# Binding a helix and a strand edge on a DUF1257 protein

A site made of a helix and an exposed strand poses two chemical problems at once. The strand's backbone offers hydrogen bonds that need precisely aligned partners, while the side chains beside it form an uneven surface, partly nonpolar and partly charged. Here that site belongs to a DUF1257 domain-containing protein from Cyanobacteriota, and its partner is a 71-residue minibinder. Every structure and binding effect described below is a computed prediction, not a measurement.

Target sequence: MSHLSILPTVFTRLDLLETALGLEGFDVIRHGVLPDFGRAPRSVDLLALRDGSRPMGWCIDDQGVIRLHGDLQRIPGLSSRLQRLSRRYALLSAIDSLQSLDLPTAEFSIGQC

Starting binder sequence: PSVEELAEIIKSYMSDDSKKSFDKFIESLKQLVRLGAPVFLTVRVKKGASPKSAKLIKLIVILFKKLLKNQ

Modelled complex:
């Protein structure tokens, strides 16, 4: 029997998370529905879909914390996927912050080695 | 000087909005280091750089080298 679990994350921006998920190979649907066999389906802010993997749902709460919803025990390699996602998200956040930075006579960019 | 001391000196050249963006950038960079992501920073000097701008660029390069040292 499948059960949905909830995992808190350090993510706070849905737009950056959506981009990060896309770059990691997920199809992402805003305002999606996460199936919960045997219970009512759950509305989620982002639904992440990938062939060969169970769907993941992401919801932002009133405090701005994004939480991961899904049948997490049945997603192989979840820890590695979350680590790659976190690195991708942090890079996107760094790039976004640099684009908002206005310094006299200097421009900055960040890249992956 | 420490990372914190350098950051404060660099921010003294910035508007309040730029200070906020810089803080967010530093936090994101620290997270990348913590997660073991190998990254590099590129700085491009705009046309007509003043001596003040050149000093600021040097301080920023020093700060980023200190932050990225453990990658």
């Amino acid at each position: 029997m499948s059960h949905l679990s909830i995992l808190p994350t350090v993510f706070t921006r849905l737009d950056l998370l959506e981009t990060a998920l896309g770059l990691e190979g997920f199809d992402v649907i805003r305002h999606g529905v996460l199936p919960d066999f045997g219970r009512a389906p759950r509305s989620v802010d982002l639904l992440a879909l990938r062939d060969g993997s169970r769907p993941m749902g992401w919801c932002i709460d009133d405090q701005g914390v994004i939480r991961l919803h899904g049948d997490l025990q049945r997603i192989p390699g979840l820890s590695s996927r979350l680590q790659r996602l976190s690195r991708r998200y942090a890079l996107l956040s760094a790039i976004d912050s640099l684009q908002s930075l206005d310094l006299p006579t200097a421009e900055f960019s960040i890249g992956q080695c | 000087p420490s990372v914190e001391e350098l950051a404060e000196i660099i921010k003294s050249y910035m508007s309040d909005d730029s200070k906020k963006s810089f803080d967010k950038f530093i936090e994101s960079l620290k997270q990348l280091v913590r997660l073991g992501a190998p990254v590099f920073l590129t700085v491009r000097v705009k046309k007509g750089a003043s001596p003040k701008s050149a000093k600021l660029i040097k301080l920023i390069v020093i700060l980023f080298k200190k932050l990225l040292k453990n990658q």

In the starting model, binder helix 2 lies along the target helix that runs from S86 to S100. The binder's strand pairs with the target strand from A106 to Q112, and binder helix 3 covers target T105, A106 and F108. Each round alters the baseline, the best design so far, and substitutions carry forward only when they improve on it.

## The binder's strand and its surroundings

Round 1 makes V39A in the binder's strand, where valine rests against target I110 and G111. The substitution is predicted to strengthen binding and enters the baseline. Alanine only grazes the target, but farther along, binder R44 and K46 gain salt bridges to target E107, and binder I57 reaches target F108. Binder S21 loosens its contact with target S100 and L101, and binder K46 leaves target A106. A smaller side chain may let the paired strands settle into a better overall fit.

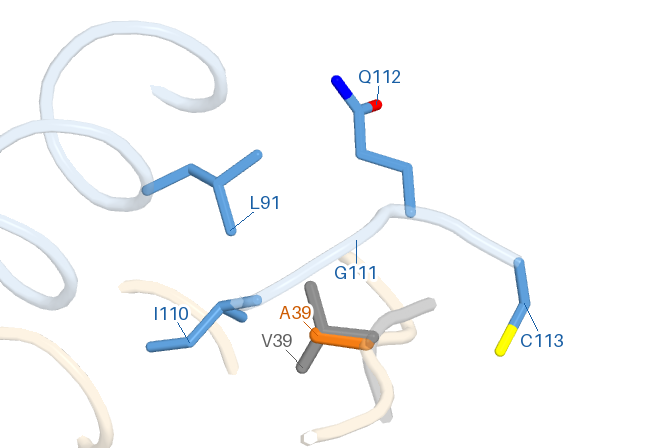
V39A is shown beside target L91 and I110 through C113, with the old side chain gray, the new one orange and target residues blue. Here and below, any dashes link polar atoms that lie close in one sampled model; a bond that most other predictions lack is treated as absent in the text.

Round 2 tries S21P in binder helix 2, where serine now only brushes target S97, S100 and L101. Predicted binding is about the same, so serine stays. Proline sits against target S100, and binder S18 gains contact with target L101. These additions may offset the usual cost of proline in a helix.

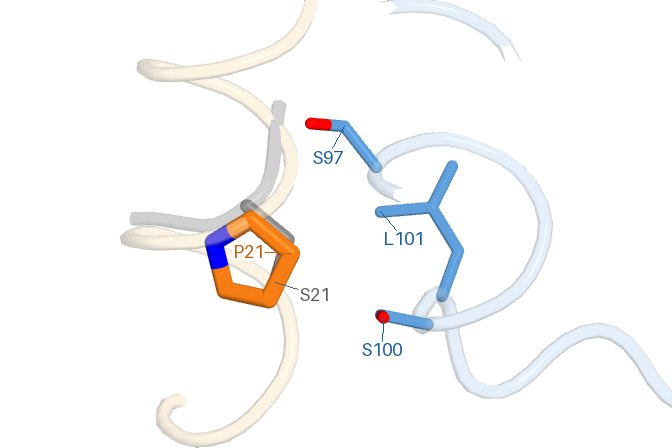
S21P is shown with target S97, S100 and L101.

Round 3 combines A37N, at a binder loop residue touching target R87, with F64Y, at a helix 3 residue touching target I110. Predicted affinity falls sharply. Asparagine gives up R87 for a faint contact with target Q112, and tyrosine finds no consistent partner. Both substitutions add polarity where a nonpolar group had packed, so either could be responsible.

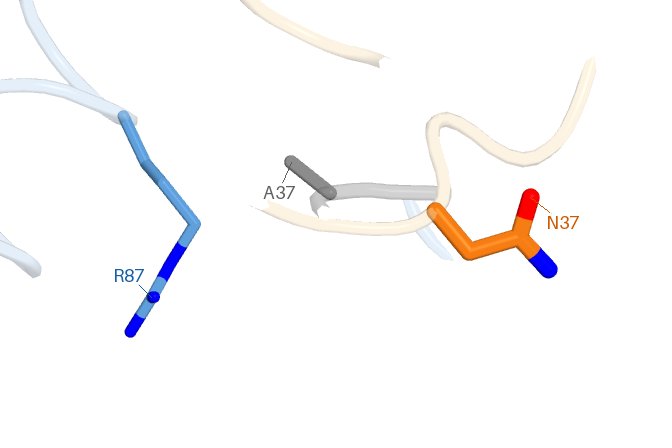
A37N is shown with target R87.

## Along the target helix

Round 4 makes S18G in binder helix 2, where serine lightly touches L101 and D102, just beyond the target helix. The change is expected to hurt binding. Glycine retains only a glancing contact with L101, and the salt bridge from binder R44 to target E107 disappears. The local contacts explain little, although glycine's flexibility may destabilize the helix.

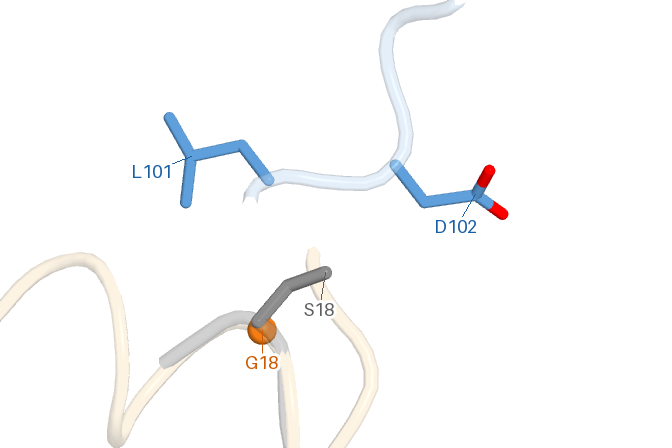
S18G is shown near target L101 and D102.

Round 5 introduces L35E at the other end of helix 2, where leucine lies against target S86 and R87. Predicted binding is much weaker. Glutamate hydrogen-bonds to S86 and still touches R87, but forms no salt bridge with it. The new bond probably cannot repay the cost of stripping water from a carboxylate and losing leucine's nonpolar surface. A nearby arginine does not guarantee a good site for an acid.

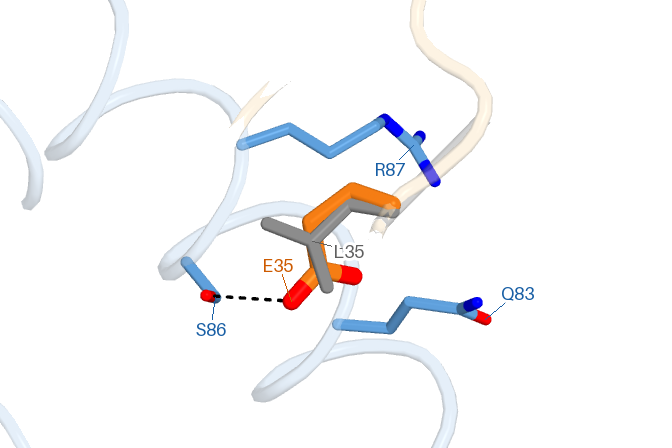
L35E is shown with target Q83, S86 and R87.

## The paired strands and helix 3

Round 6 makes P38K and F40K. Binder P38 touches target C113 and shares a backbone hydrogen bond with it, while binder F40 bonds to the backbone of target G111 and covers G111 through C113. Predicted affinity rises, and both lysines join the baseline. The backbone bonds persist, both new residues touch C113, and binder L32 gains contact with target R87. Position 40 actually covers less of the target, so the contacts do not readily explain the gain. Lysine may suit a partly exposed edge, but neither substitution can be credited alone.

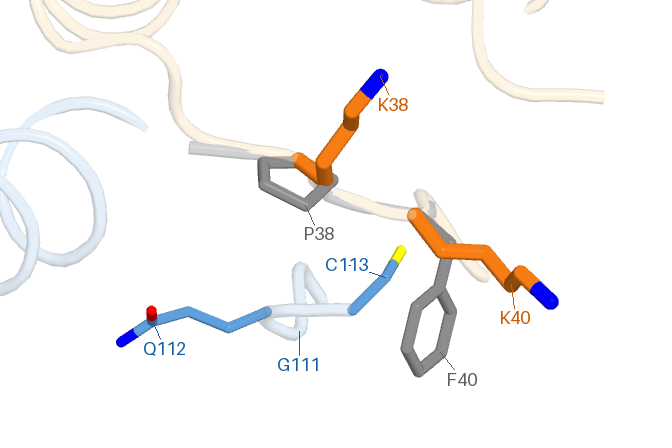
P38K and F40K are shown with target G111, Q112 and C113.

Round 7 pairs V43I in the binder's strand with I60E in helix 3. Valine contacts target F108, and isoleucine sits at the fringe of target L98, L101, L103 and F108. The pair is predicted to weaken binding greatly. The model no longer places the binder reliably, so new contacts cannot be assigned. A charge facing this hydrophobic cluster is the likelier cause, though added bulk at position 43 could contribute.

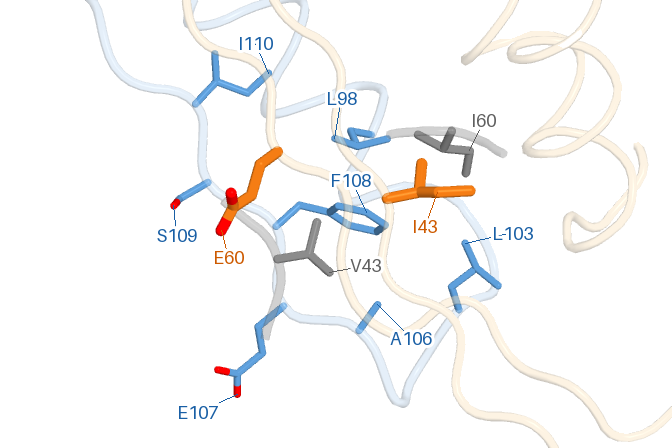
V43I and I60E are laid onto the earlier design's pose, near target L98, L103 and A106 through I110.

Round 8 makes A39E, replacing the alanine that skims target L91 and I110 through C113. Predicted binding is weaker, and alanine remains. Glutamate presses against L91, I110, G111 and Q112, so contact increases, but probably at the price of crowding and a partly buried charge. Of valine, alanine and glutamate, the smallest fares best here.

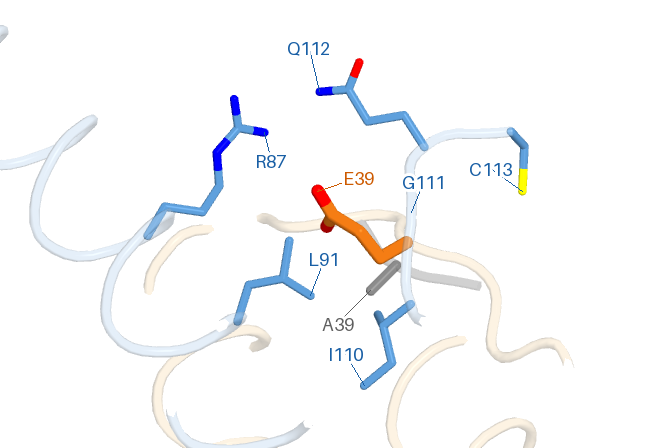
A39E is shown among target R87, L91 and I110 through C113.

Round 9 combines L41N with F64Y, at binder residues that touch target F108 and I110, respectively. Predicted affinity drops steeply. Asparagine loses F108 and only brushes target S109, while tyrosine keeps I110. New hydrogen bonds link binder S21 and L35 to the target helix, but binder A37 loses target R87, and binder K46 loses its salt bridge. Uncovering F108 is a plausible cause, although F64Y has now appeared in two unfavorable pairs and may share the blame.

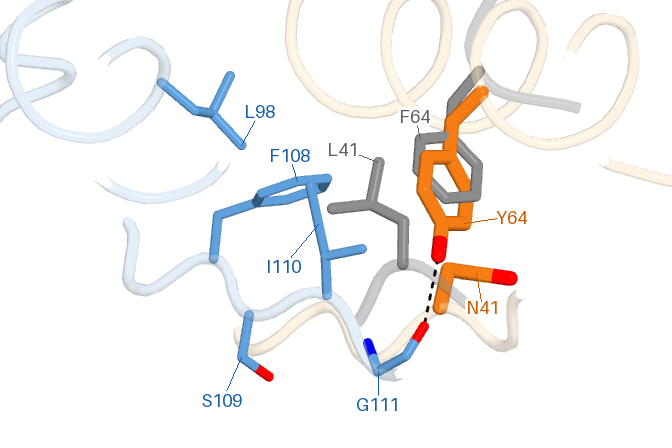
L41N and F64Y are shown with target L98 and F108 through G111.

Round 10 makes A49V, in a binder loop against target T105, and I57T, in helix 3 against target A106 and F108. Together they are expected to hurt binding. Valine keeps the T105 contact, whereas threonine holds F108 but loses A106. The smaller, more polar residue at 57 may cover the strand less well, though its effect is not isolated.

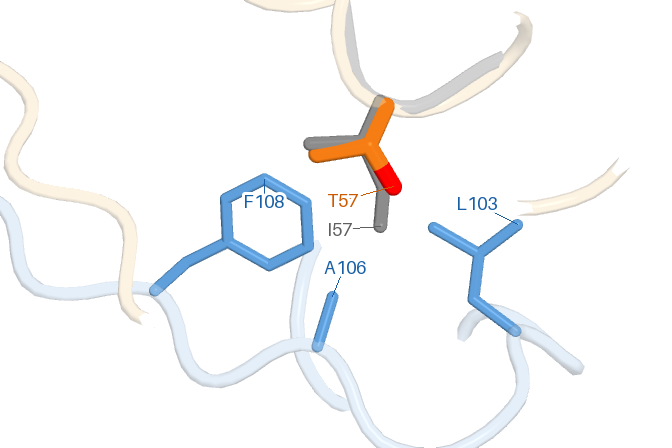
I57T is shown with target L103, A106 and F108.

Round 11 introduces T42I and L56W. Binder T42 shares a backbone hydrogen bond with target S109, and L56 in helix 3 leans on target L103. Predicted binding is far weaker. Both interactions survive, so the contacts leave the loss unexplained. Tryptophan may be too bulky, or isoleucine may suit the polar neighborhood of S109 less well than threonine.

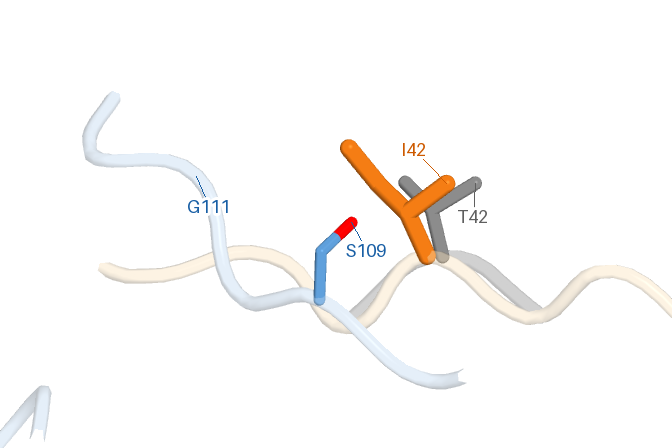
T42I is shown with target S109 and G111.

Round 12 tests V43A, shortening a binder strand residue that meets target F108. Predicted affinity is essentially unchanged, and the baseline keeps valine. Alanine still reaches F108, which suggests that valine's extra methyl groups add little here.

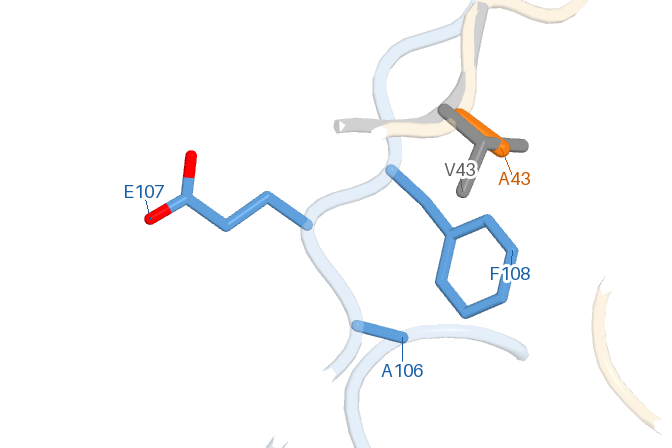
V43A is shown with target A106, E107 and F108.

## Helix 2 and the adjoining strand

Round 13 makes F22S in binder helix 2, where the aromatic ring rests on target L101. The substitution is predicted to weaken binding. Serine hardly reaches L101, and a new contact between binder I60 and target L98 apparently does not compensate. The target leucine seems to need a sizable nonpolar partner.

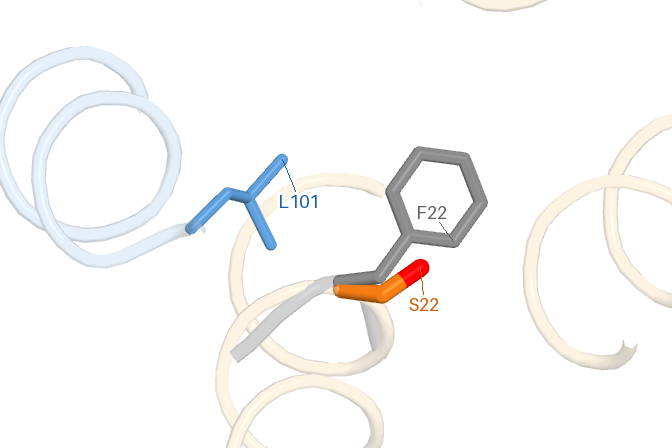
F22S is shown with target L101.

Round 14 combines L35A with K40F. Binder L35 touches target S86 and R87, while binder K40 touches target C113 and bonds to the backbone of G111. Predicted affinity falls a long way. Alanine keeps R87 and adds a backbone hydrogen bond to it, but loses S86, and binder Q31 parts from target A90. Phenylalanine regains its broader coverage of G111 through C113. Alongside round 5, this suggests that leucine matters at 35, although the reversal at 40 may also cost something.

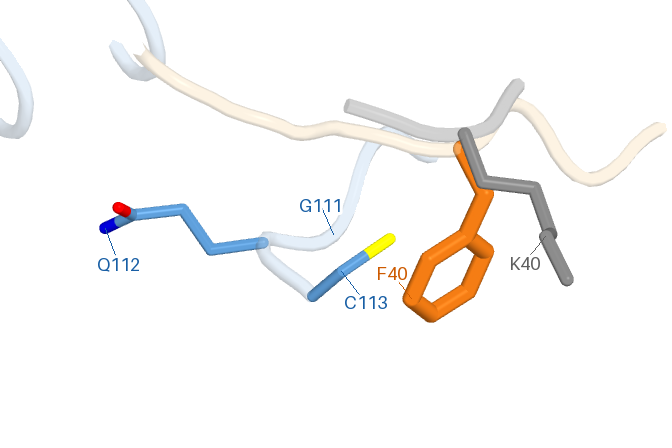
K40F is shown with target G111, Q112 and C113.

Round 15 applies S21P to the current baseline, in which this binder serine contacts target S100. Predicted binding again scarcely changes, and proline is not adopted. It keeps the S100 contact, while target L101 gains binder S18 as a partner and loses binder F22, perhaps an even trade.

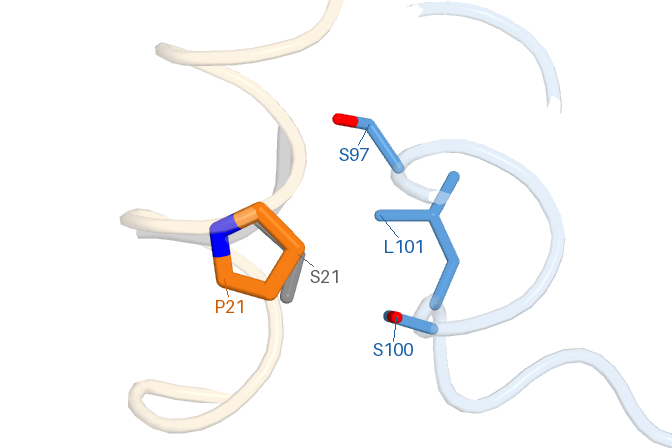
S21P is shown beside target S97, S100 and L101.

Round 16 makes L41K, replacing the binder strand leucine that lies against target F108. The change is expected to hurt binding severely, and no dependable arrangement of the complex emerges. Lysine probably forces a charge into the nonpolar center of the interface. This single substitution supports the reading of round 9 that position 41 needs a hydrophobic side chain.

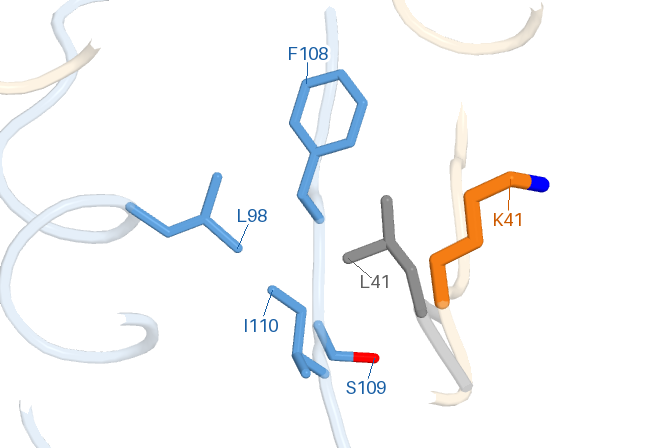
L41K is shown with target L98, F108, S109 and I110.

## The whole interface

The best design is the baseline established in round 6, carrying V39A, P38K and F40K. Its predicted binding is much stronger than that of the starting design, and its interface is modelled with confidence.

Final binder sequence: PSVEELAEIIKSYMSDDSKKSFDKFIESLKQLVRLGAKAKLTVRVKKGASPKSAKLIKLIVILFKKLLKNQ

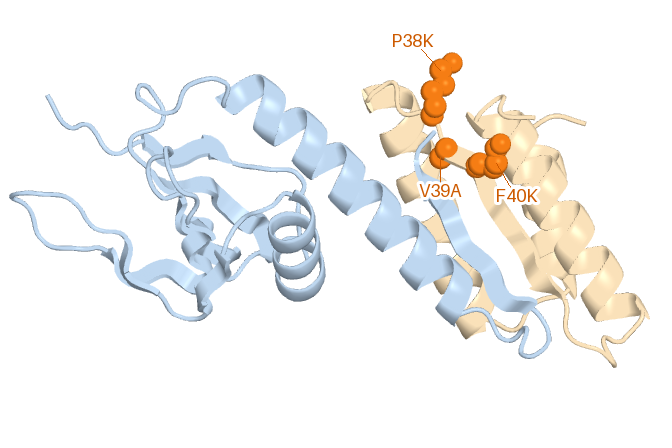
The final complex is shown with the target pale blue, the binder pale orange and the side chains changed by V39A, P38K and F40K as orange spheres.

The predictions favor a binder that pairs with the target backbone from T105 to C113 through positions 38, 40, 42, 44 and 46, and covers the neighboring surface with nonpolar side chains. Single substitutions support binder L41 against target F108, binder L35 against target S86 and R87, and binder F22 against target L101. Paired substitutions suggest, less firmly, keeping binder A37, T42 and the hydrophobic helix 3 face of L56, I57, I60 and F64.

The predictions also favor a small residue at binder position 39, lysines together at 38 and 40, and serine over glycine at 18. Position 21 tolerates proline, and 43 tolerates alanine. The choices to avoid are an acid at 35 or 39, a small polar residue at 22, and charged or polar groups facing the patch around target F108. An extra contact or hydrogen bond is not, by itself, a reason to expect stronger binding.